# Designing a nanobody against a DUF3088 family protein

The target is a DUF3088 family protein from Pseudomonadota, or possibly one domain of it. The site is made mostly of loops, with contributions from helices and strands, and it mixes hydrophobic, polar and charged side chains.

Target sequence: MTQKPVTKDTLFVLDPHNHIVDESPRFCPPCAMVTGYLHYYPEVAKQLDVITVSPVRPRRQIIEQIGEENQGSPVLILADESTVPDDIDVQLFDGRRFINESRAILKYLGQTYHAGLPL

Starting nanobody, 118 residues: QVQLQESGGGLVQAGGSLRLSCAGSGRTSRIYAVAWFRQAPGKEREFVSSIDWDGGIAVYRDSVKGRFTIARDNAANAVYLQMNSLKPEDTAVYYCAAGHNFDDFQYWGQGTQVTVSS

Folding the sequences together gives this model.
């Protein structure tokens, strides 16, 4: 497992383009939710590293950070220095903190970066 | 904090039907998707079917497509797997799983045995 520090909160979302399943384009709906939030609040987007990855497994960039069992998306990997409010469910892999639920991600972003909160 | 309980397994002759149920309790409001997996003796656990929380899209393993139907009942906080035209190769322990994010499952039930005799 890598020892590299995480210096900014890092958001992974799945690429919605050119992913065809059963002859139909498919996308990740909770990824769309978080991406839409960043369109509402572009100043929040500037605070993050936003990485788009292929929906096809293995999702190596995610695996490198938080392991094979945690490659679901969207996922926000917290910077090593980030302070997390008490009411956010944070997951842990080998010392690395992440949030793997879209509404929890939005709540964290709104609180931390002083932007809108989900209803 | 999500607990899943399967029911509906049993012994059935080939060609028969069973309906599995997965009842959820605890903090289920944040569940994005529910799935069924199965594991036969000596084999790896395999995906069977899944459904989105809002009931929009069902996905099936090719070998069960057309024979199995997944559905959810929001009032009962449950997901069902209707299994028709059962074959001996469908014999396995069936597990219900649920997850918070896309295509990832953090909560698992204890499993229910399905045995299809020829």
């Amino acid at each position: 497992m890598t020892q590299k520090p995480v210096t900014k909160d890092t958001l992974f979302v799945l690429d919605p383009h050119n992913h065809i399943v059963d002859e139909s384009p498919r996308f990740c709906p909770p990824c769309a939710m978080v991406t839409g939030y960043l369109h509402y609040y572009p100043e929040v987007a500037k605070q993050l590293d936003v990485i788009t990855v292929s929906p096809v497994r293995p999702r190596r960039q995610i695996i490198e950070q938080i392991g094979e069992e945690n490659q679901g998306s969207p996922v926000l990997i917290l910077a090593d220095e980030s302070t997390v409010p008490d009411d956010i469910d944070v997951q842990l892999f080998d010392g690395r903190r992440f949030i793997n639920e879209s509404r929890a991600i939005l709540k964290y972003l709104g609180q931390t970066y002083h932007a809108g909160l989900p209803l | 904090q999500v607990q899943l309980q399967e029911s509906g397994g049993g012994l059935v002759q080939a060609g028969g039907s069973l309906r599995l149920s997965c009842a959820g309790s605890g903090r289920t409001s944040r569940i994005y998707a529910v799935a069924w997996f199965r594991q036969a003796p000596g084999k790896e656990r395999e995906f069977v079917s899944s459904i989105d929380w809002d009931g929009g899209i069902a996905v099936y393993r090719d070998s069960v497509k057309g024979r199995f139907t997944i559905a959810r009942d929001n009032a009962a906080n449950a997901v069902y797997l209707q299994m028709n035209s059962l074959k001996p190769e469908d014999t396995a322990v069936y597990y219900c799983a649920a997850g918070h994010n896309f295509d990832d499952f953090q909560y698992w039930g204890q499993g229910t045995q399905v045995t299809v005799s020829s």

Numbering is sequential along each chain and follows no antibody scheme. Every structure and effect described here is computed rather than measured.

The starting design, which serves as the first lead, approaches through CDR1 and CDR3. Replacements always refer to the binder.

## Trial 1: p.Arg30Leu + p.Asp104Glu

Arg30 in CDR1 lies against target Glu101 and the like-charged Arg103, while Asp104 in CDR3 rests on target Gly72. The pair is predicted to bind worse and is dropped. With no reliable pose, neither the lost positive charge nor the longer acid can be singled out.

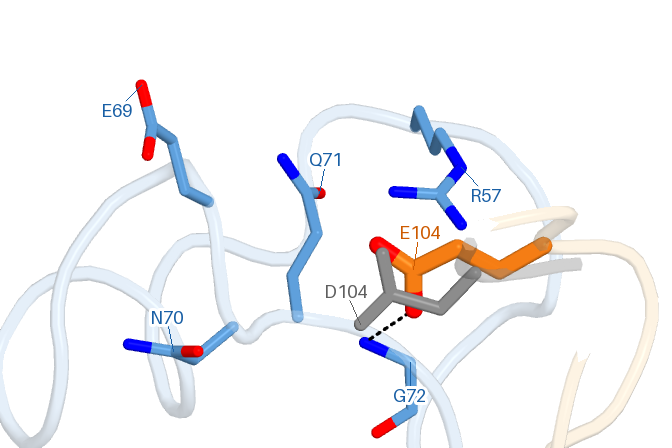
p.Asp104Glu near target Arg57, Glu69 and Gly72, with the old side chain gray, the new one orange and target residues blue. These views use one predicted model apiece and draw its polar contacts as dashes; the description keeps to bonds found in a majority of the models.

## Trial 2: p.Gln106Asn

Gln106 in CDR3 only grazes target Asn100. Shortening it by a methylene is expected to hurt, so the current lead stays. The variant has no dependable pose, and so faint a contact does not explain the loss.

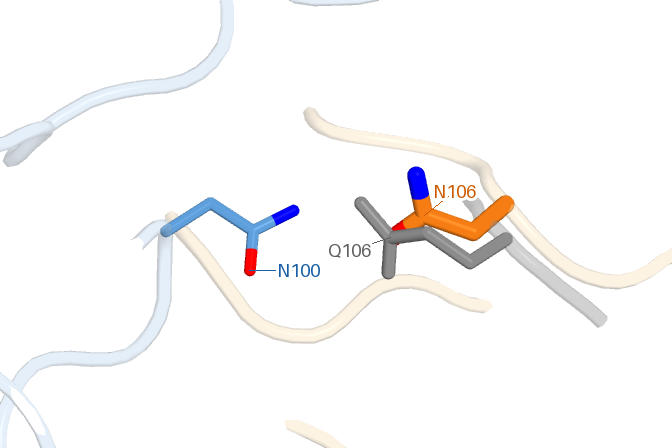
p.Gln106Asn beside target Asn100.

## Trial 3: p.Asn101Ala

Asn101 in CDR3 hydrogen-bonds to the backbone of target Gly72 and also contacts Ser73 and Asn100. Predicted affinity falls with alanine, which is set aside. Its placement is uncertain, but this version of the loop may depend on the amide's hydrogen bond.

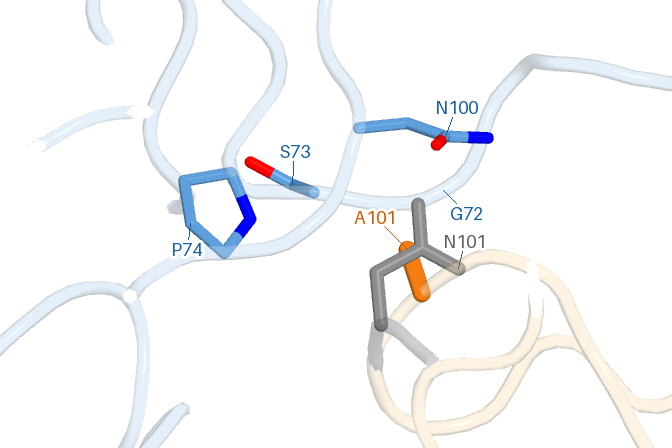
p.Asn101Ala among target Gly72, Ser73, Pro74 and Asn100.

## Trial 4: p.Asp103Ala

Asp103 in CDR3 forms salt bridges with target Arg57 and Arg59, and its backbone hydrogen-bonds to Arg57. The replacement is predicted to impair binding and is not kept. No trustworthy pose emerges, though leaving these arginines without their counter-charge is a likely cause.

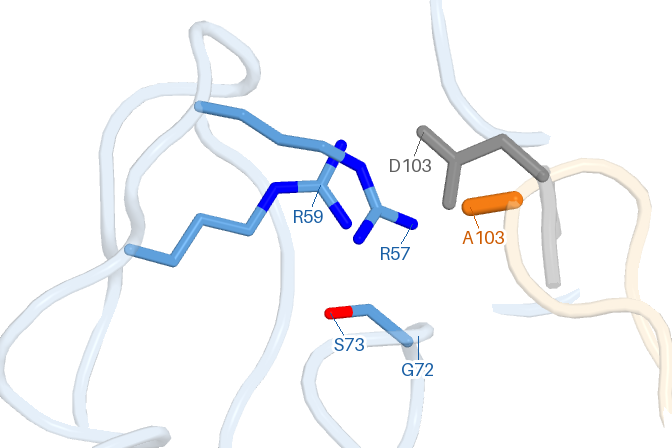
p.Asp103Ala, laid onto the earlier design's pose, near target Arg57 and Arg59.

## Trial 5: p.Phe102Met + p.Gln106Thr

Phe102 in CDR3 sits against target Leu14, Cys28 and Pro29 and makes a main-chain hydrogen bond with Ser73; Gln106 brushes target Asn100. The combination is predicted to be damaging, leaving the current lead in place. The pose is unresolved. Flexible methionine may fill the hydrophobic patch less well than a ring, but threonine could also be responsible.

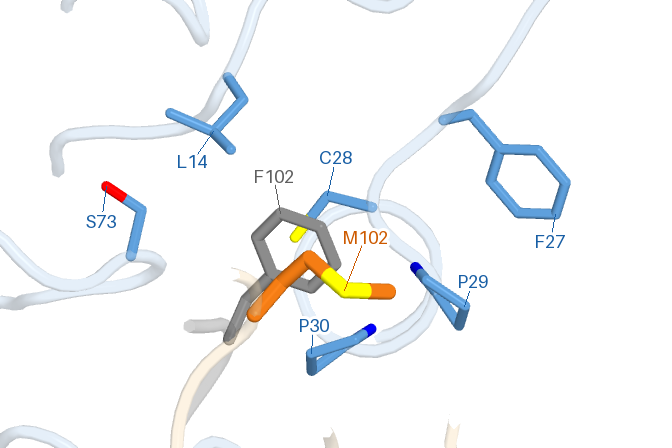
p.Phe102Met near target Leu14, Cys28, Pro29 and Ser73.

## Trial 6: p.Asp104Ser

Asp104 rests on target Gly72. Serine is predicted to bind better, and this variant becomes the current lead.

Ser104 only lightly touches target Arg57, Glu69 and Gly72. Binder Asn101 trades its bond to Gly72 for bonds to the backbones of target Pro74 and Asn100, and Phe102 leaves Pro29. A small neutral side chain probably lets the loop settle, and may relieve repulsion from Glu69.

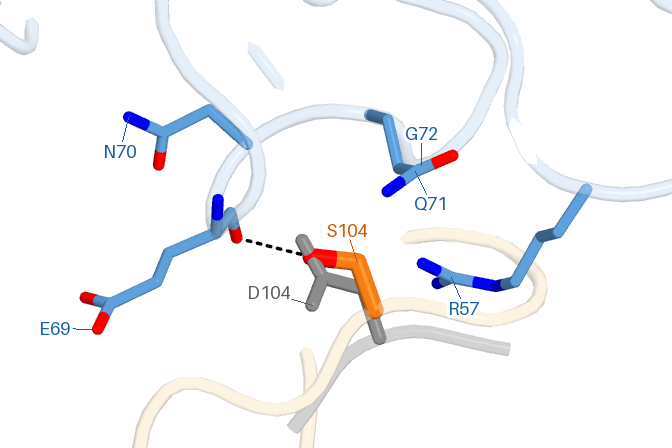
p.Asp104Ser near target Arg57, Glu69 and Gly72.

## Trial 7: p.Tyr32Phe

Tyr32 in CDR1 lies on target Pro30. Removing its hydroxyl is expected to hurt badly, so tyrosine stays. The variant cannot be placed with confidence, and the contacts do not explain the effect, since phenylalanine keeps the ring.

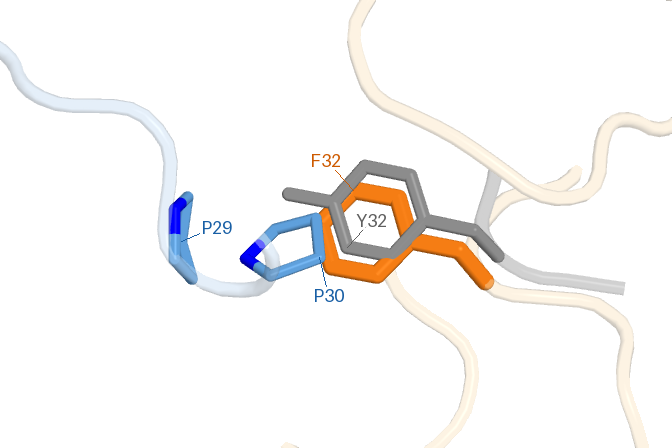
p.Tyr32Phe beside target Pro29 and Pro30.

## Trial 8: p.Phe102Tyr + p.Gln106Asn

Phe102 now contacts target Leu14 and Cys28 and keeps its main-chain bond to Ser73, while Gln106 still skims target Asn100. Predicted affinity falls steeply, and the pair is discarded. There is no reliable pose to interpret. Asn106 was unfavorable alone in the starting design, so the tyrosine need not be the cause.

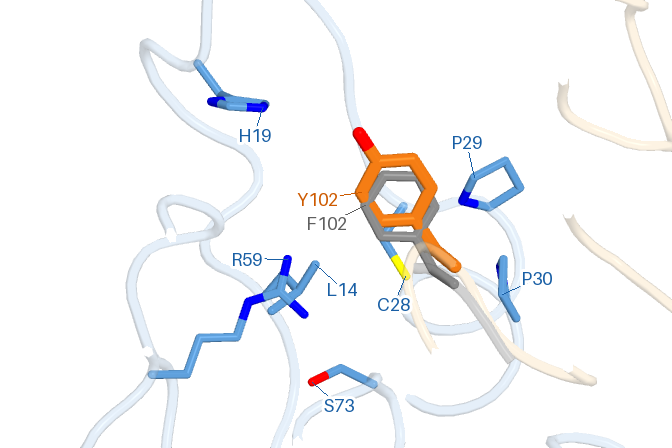
p.Phe102Tyr near target Leu14, Cys28 and Ser73.

## Trial 9: p.His100Arg

His100 in CDR3 leans on target Glu101. Arginine is predicted to improve binding and joins Ser104 in the current lead.

Arg100 forms a salt bridge with target Asp89 and lies against Asn100. Binder Asn101 regains its bond to Gly72, and Arg30 moves away from target Arg103. A long, positive side chain plausibly suits this acidic edge of the site.

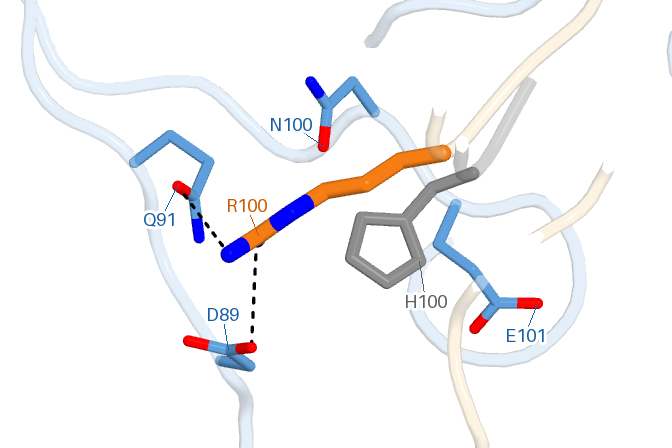
p.His100Arg near target Asp89, Asn100 and Glu101.

## Trial 10: p.Gly55Ser + p.Phe102Tyr + p.Phe105Tyr

Gly55 in CDR2 and Phe105 in CDR3 make no consistent target contact. Phe102 touches target Leu14, Cys28 and Pro30 and bonds to the Ser73 backbone. The trio is predicted to be advantageous, and all three are carried forward.

The pose shifts. Tyr102 keeps Leu14 and the Ser73 bond, Ser55 grazes target Arg26, and Tyr105 grazes target Arg57 and Asn100. The framework joins in, with Arg45 forming a salt bridge to target Glu69 and Phe47 lying on Arg57. Meanwhile binder Lys65 loses a salt bridge to target Asp22, Arg100 leaves Asp89 and Asn100, and Arg30 again nears target Arg103. The framework contacts may outweigh these costs, but no single replacement can take the credit.

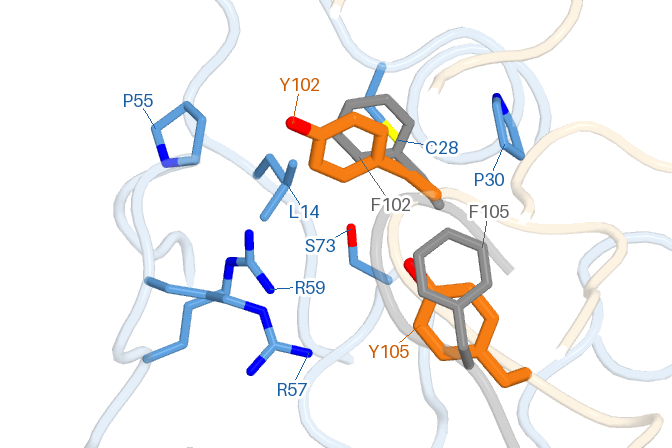
p.Phe102Tyr + p.Phe105Tyr near target Leu14, Arg57 and Ser73.

## Trial 11: p.Ser55Glu + p.Asn101Lys

Ser55 brushes target Arg26. Asn101 nestles among target Pro30, Ser73, Pro74 and Glu101, hydrogen-bonding to the backbones of Pro74, Asn100 and Ser102. This variant is predicted to bind far worse and goes no further.

In a shifted pose, Glu55 finds no lasting partner and Lys101 only skims target Asn100. Tyr102 slides from Leu14 toward Cys28, Pro29 and Pro30, and Arg100 leaves target Glu101. Lysine is probably too long for the recess, although its effect is not isolated.

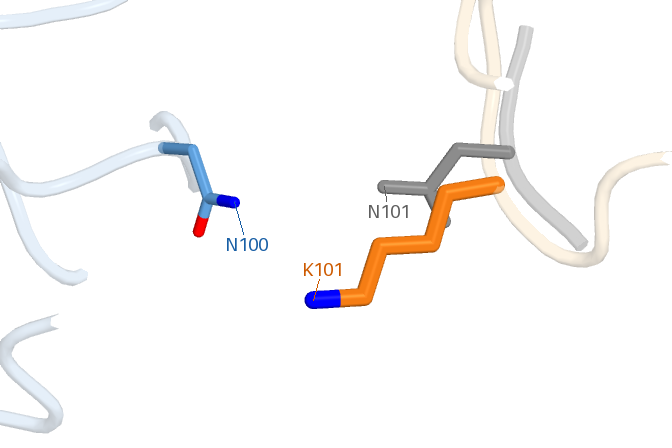
p.Asn101Lys beside target Asn100, with the old binder laid onto the new pose.

## Trial 12: p.Arg30His + p.Asp103Gln + p.Ser104Ala

Arg30 sits near target Arg103. Asp103 pairs with target Arg57 and Arg59 and makes a main-chain bond to Gly72, while Ser104 touches Gly72 and bonds to the target's Asn100 backbone. The set is predicted to be severely damaging and is dropped. No credible pose remains. Neutralizing Asp103 is a natural suspect given trial 4, but the other replacements may contribute.

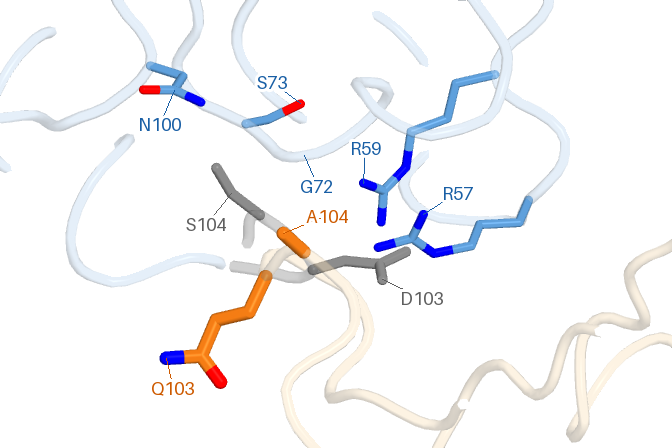
p.Asp103Gln + p.Ser104Ala near target Arg57, Arg59, Gly72 and Asn100.

## Trial 13: p.Asn101Ala + p.Gln106Asn

Asn101 occupies its recess, bonded to the backbones of target Pro74, Asn100 and Ser102. Gln106 now lies against Asn100 and bonds to its backbone too. Predicted affinity rises, making this the current lead.

Ala101 lightly touches target Pro30, Ser73, Pro74, Asn100 and Glu101. Asn106 and Ser104 both gain hydrogen bonds to the Asn100 side chain, Ser104 leaves Gly72, and Tyr102 regains Cys28. Each replacement was unfavorable alone in the starting design, so their value seems to depend on each other or on the intervening changes. Perhaps the smaller side chains let the repositioned loop close around target Asn100.

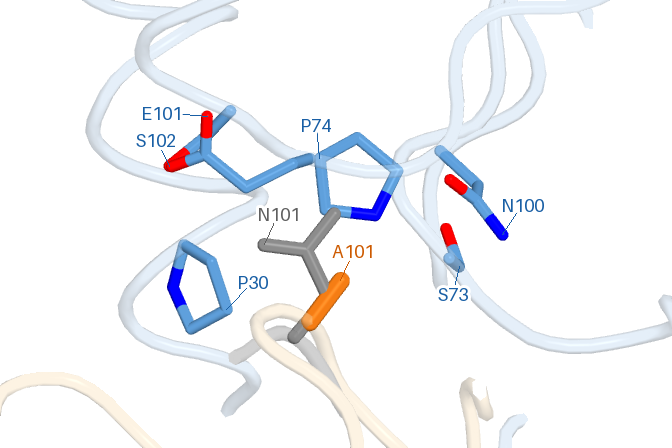
p.Asn101Ala among target Pro30, Ser73, Pro74, Asn100 and Glu101.

## Trial 14: p.Tyr102Asn + p.Asp103Glu + p.Asn106Asp

Tyr102 covers target Leu14 and Cys28 and bonds to the Ser73 backbone, Asp103 pairs with target Arg57 and Arg59, and Asn106 bonds to target Asn100. These replacements are predicted to impair binding greatly, and none is kept. The pose is undetermined. Losing the ring, lengthening the acid and charging a neutral amide could each disturb a contact.

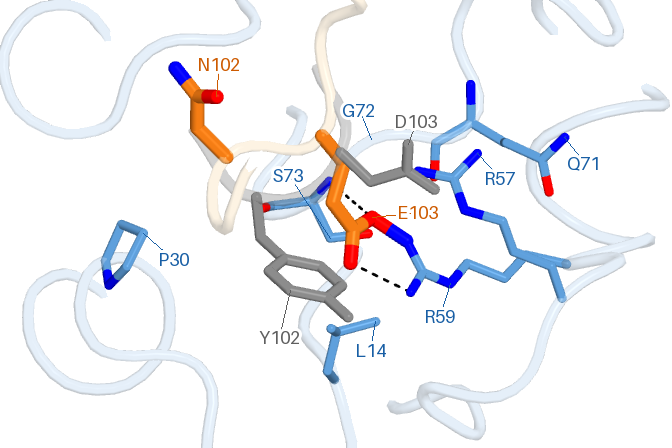
p.Tyr102Asn + p.Asp103Glu near target Leu14, Arg57, Arg59 and Ser73.

## Trial 15: p.Ala101Glu

Ala101 makes light contact with the recess lined by target Pro30, Ser73, Pro74, Asn100 and Glu101. With glutamate, predicted affinity falls sharply, so alanine stays.

The new side chain presses on Pro30 and hydrogen-bonds to target Ser102, but it also crowds the target's own Glu101. The pose shifts: Tyr102 picks up Pro29 and Pro30, while Tyr32 loses Pro30 and Arg100 loses target Glu101. Bulk and charge repulsion probably cost more than the new bonds return.

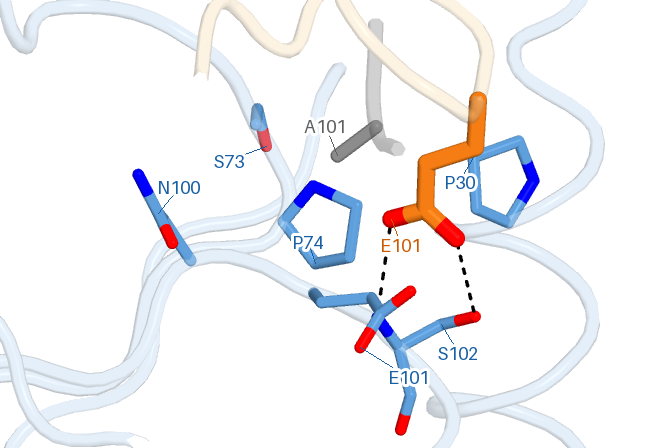
p.Ala101Glu near target Pro30, Glu101 and Ser102.

## Trial 16: p.Tyr32Trp + p.Tyr102Leu

Tyr32 rests on target Pro30, and Tyr102 spans target Leu14 and Cys28 while bonding to the Ser73 backbone. The pair is predicted to bind worse, and the current lead stands.

Trp32 contacts both Pro29 and Pro30. Leu102 keeps Cys28 and the main-chain bond but loses Leu14. That shorter reach may explain the result, though tryptophan could share the blame.

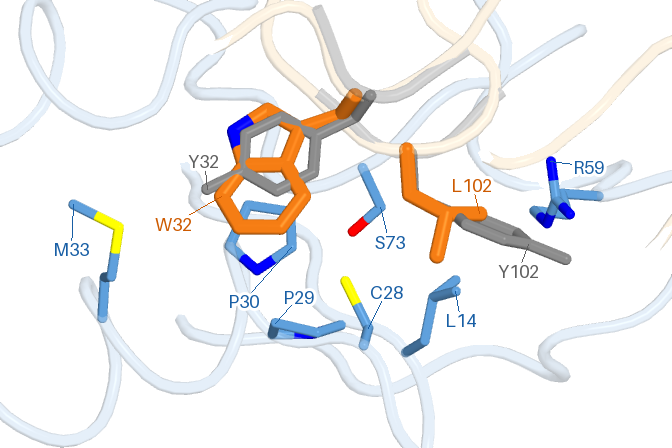
p.Tyr32Trp + p.Tyr102Leu near target Leu14, Cys28, Pro29 and Pro30.

## The resulting design

The best design comes from trial 13 and carries p.Gly55Ser + p.His100Arg + p.Asn101Ala + p.Phe102Tyr + p.Asp104Ser + p.Phe105Tyr + p.Gln106Asn. It is predicted to bind far better than the start, with a confidently modelled interface.

Final sequence: QVQLQESGGGLVQAGGSLRLSCAGSGRTSRIYAVAWFRQAPGKEREFVSSIDWDSGIAVYRDSVKGRFTIARDNAANAVYLQMNSLKPEDTAVYYCAAGRAYDSYNYWGQGTQVTVSS

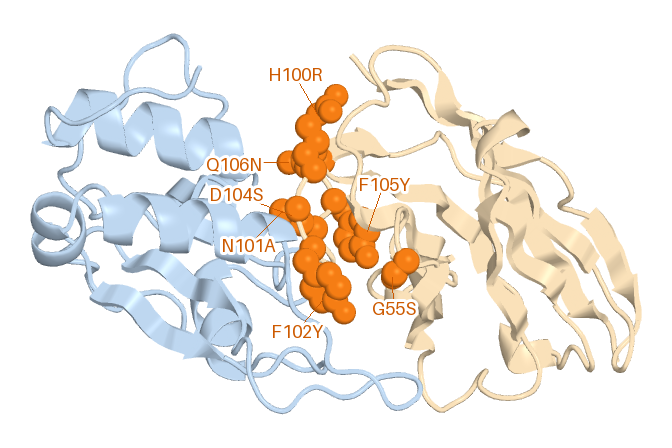
The whole final complex, with the target pale blue, the binder pale orange and side chains that differ from the start as orange spheres.

## What this target wants from a binder

The predictions favor an interface centered on CDR3. Binder position 102 suits an aromatic ring that reaches target Leu14 and Cys28, and position 103 an aspartate facing target Arg57 and Arg59; their main chains bond to Ser73 and Gly72. Small, neutral hydrogen-bonding residues, Ser104 and Asn106, engage target Asn100, with alanine at binder position 101 in this setting. Arginine is favored at position 100, beside the target's Glu101.

Outside CDR3, the models favor Tyr32 on target Pro30. They also place binder Ile57 on target Val21 and Arg26, framework Phe47 on target Arg57, and framework Arg45 and Trp108 at target Glu69, though none of these supporting residues was varied.

The predictions argue against long, charged side chains at binder position 101, an acid at 104, neutralizing Asp103 and removing the Tyr32 hydroxyl. Non-aromatic residues at 102 also fare poorly, though only ever tried with other replacements. Preferences at 101 and 106 depend on context, so a replacement that is unfavorable in one design can merit another try once its neighbors or the pose have changed.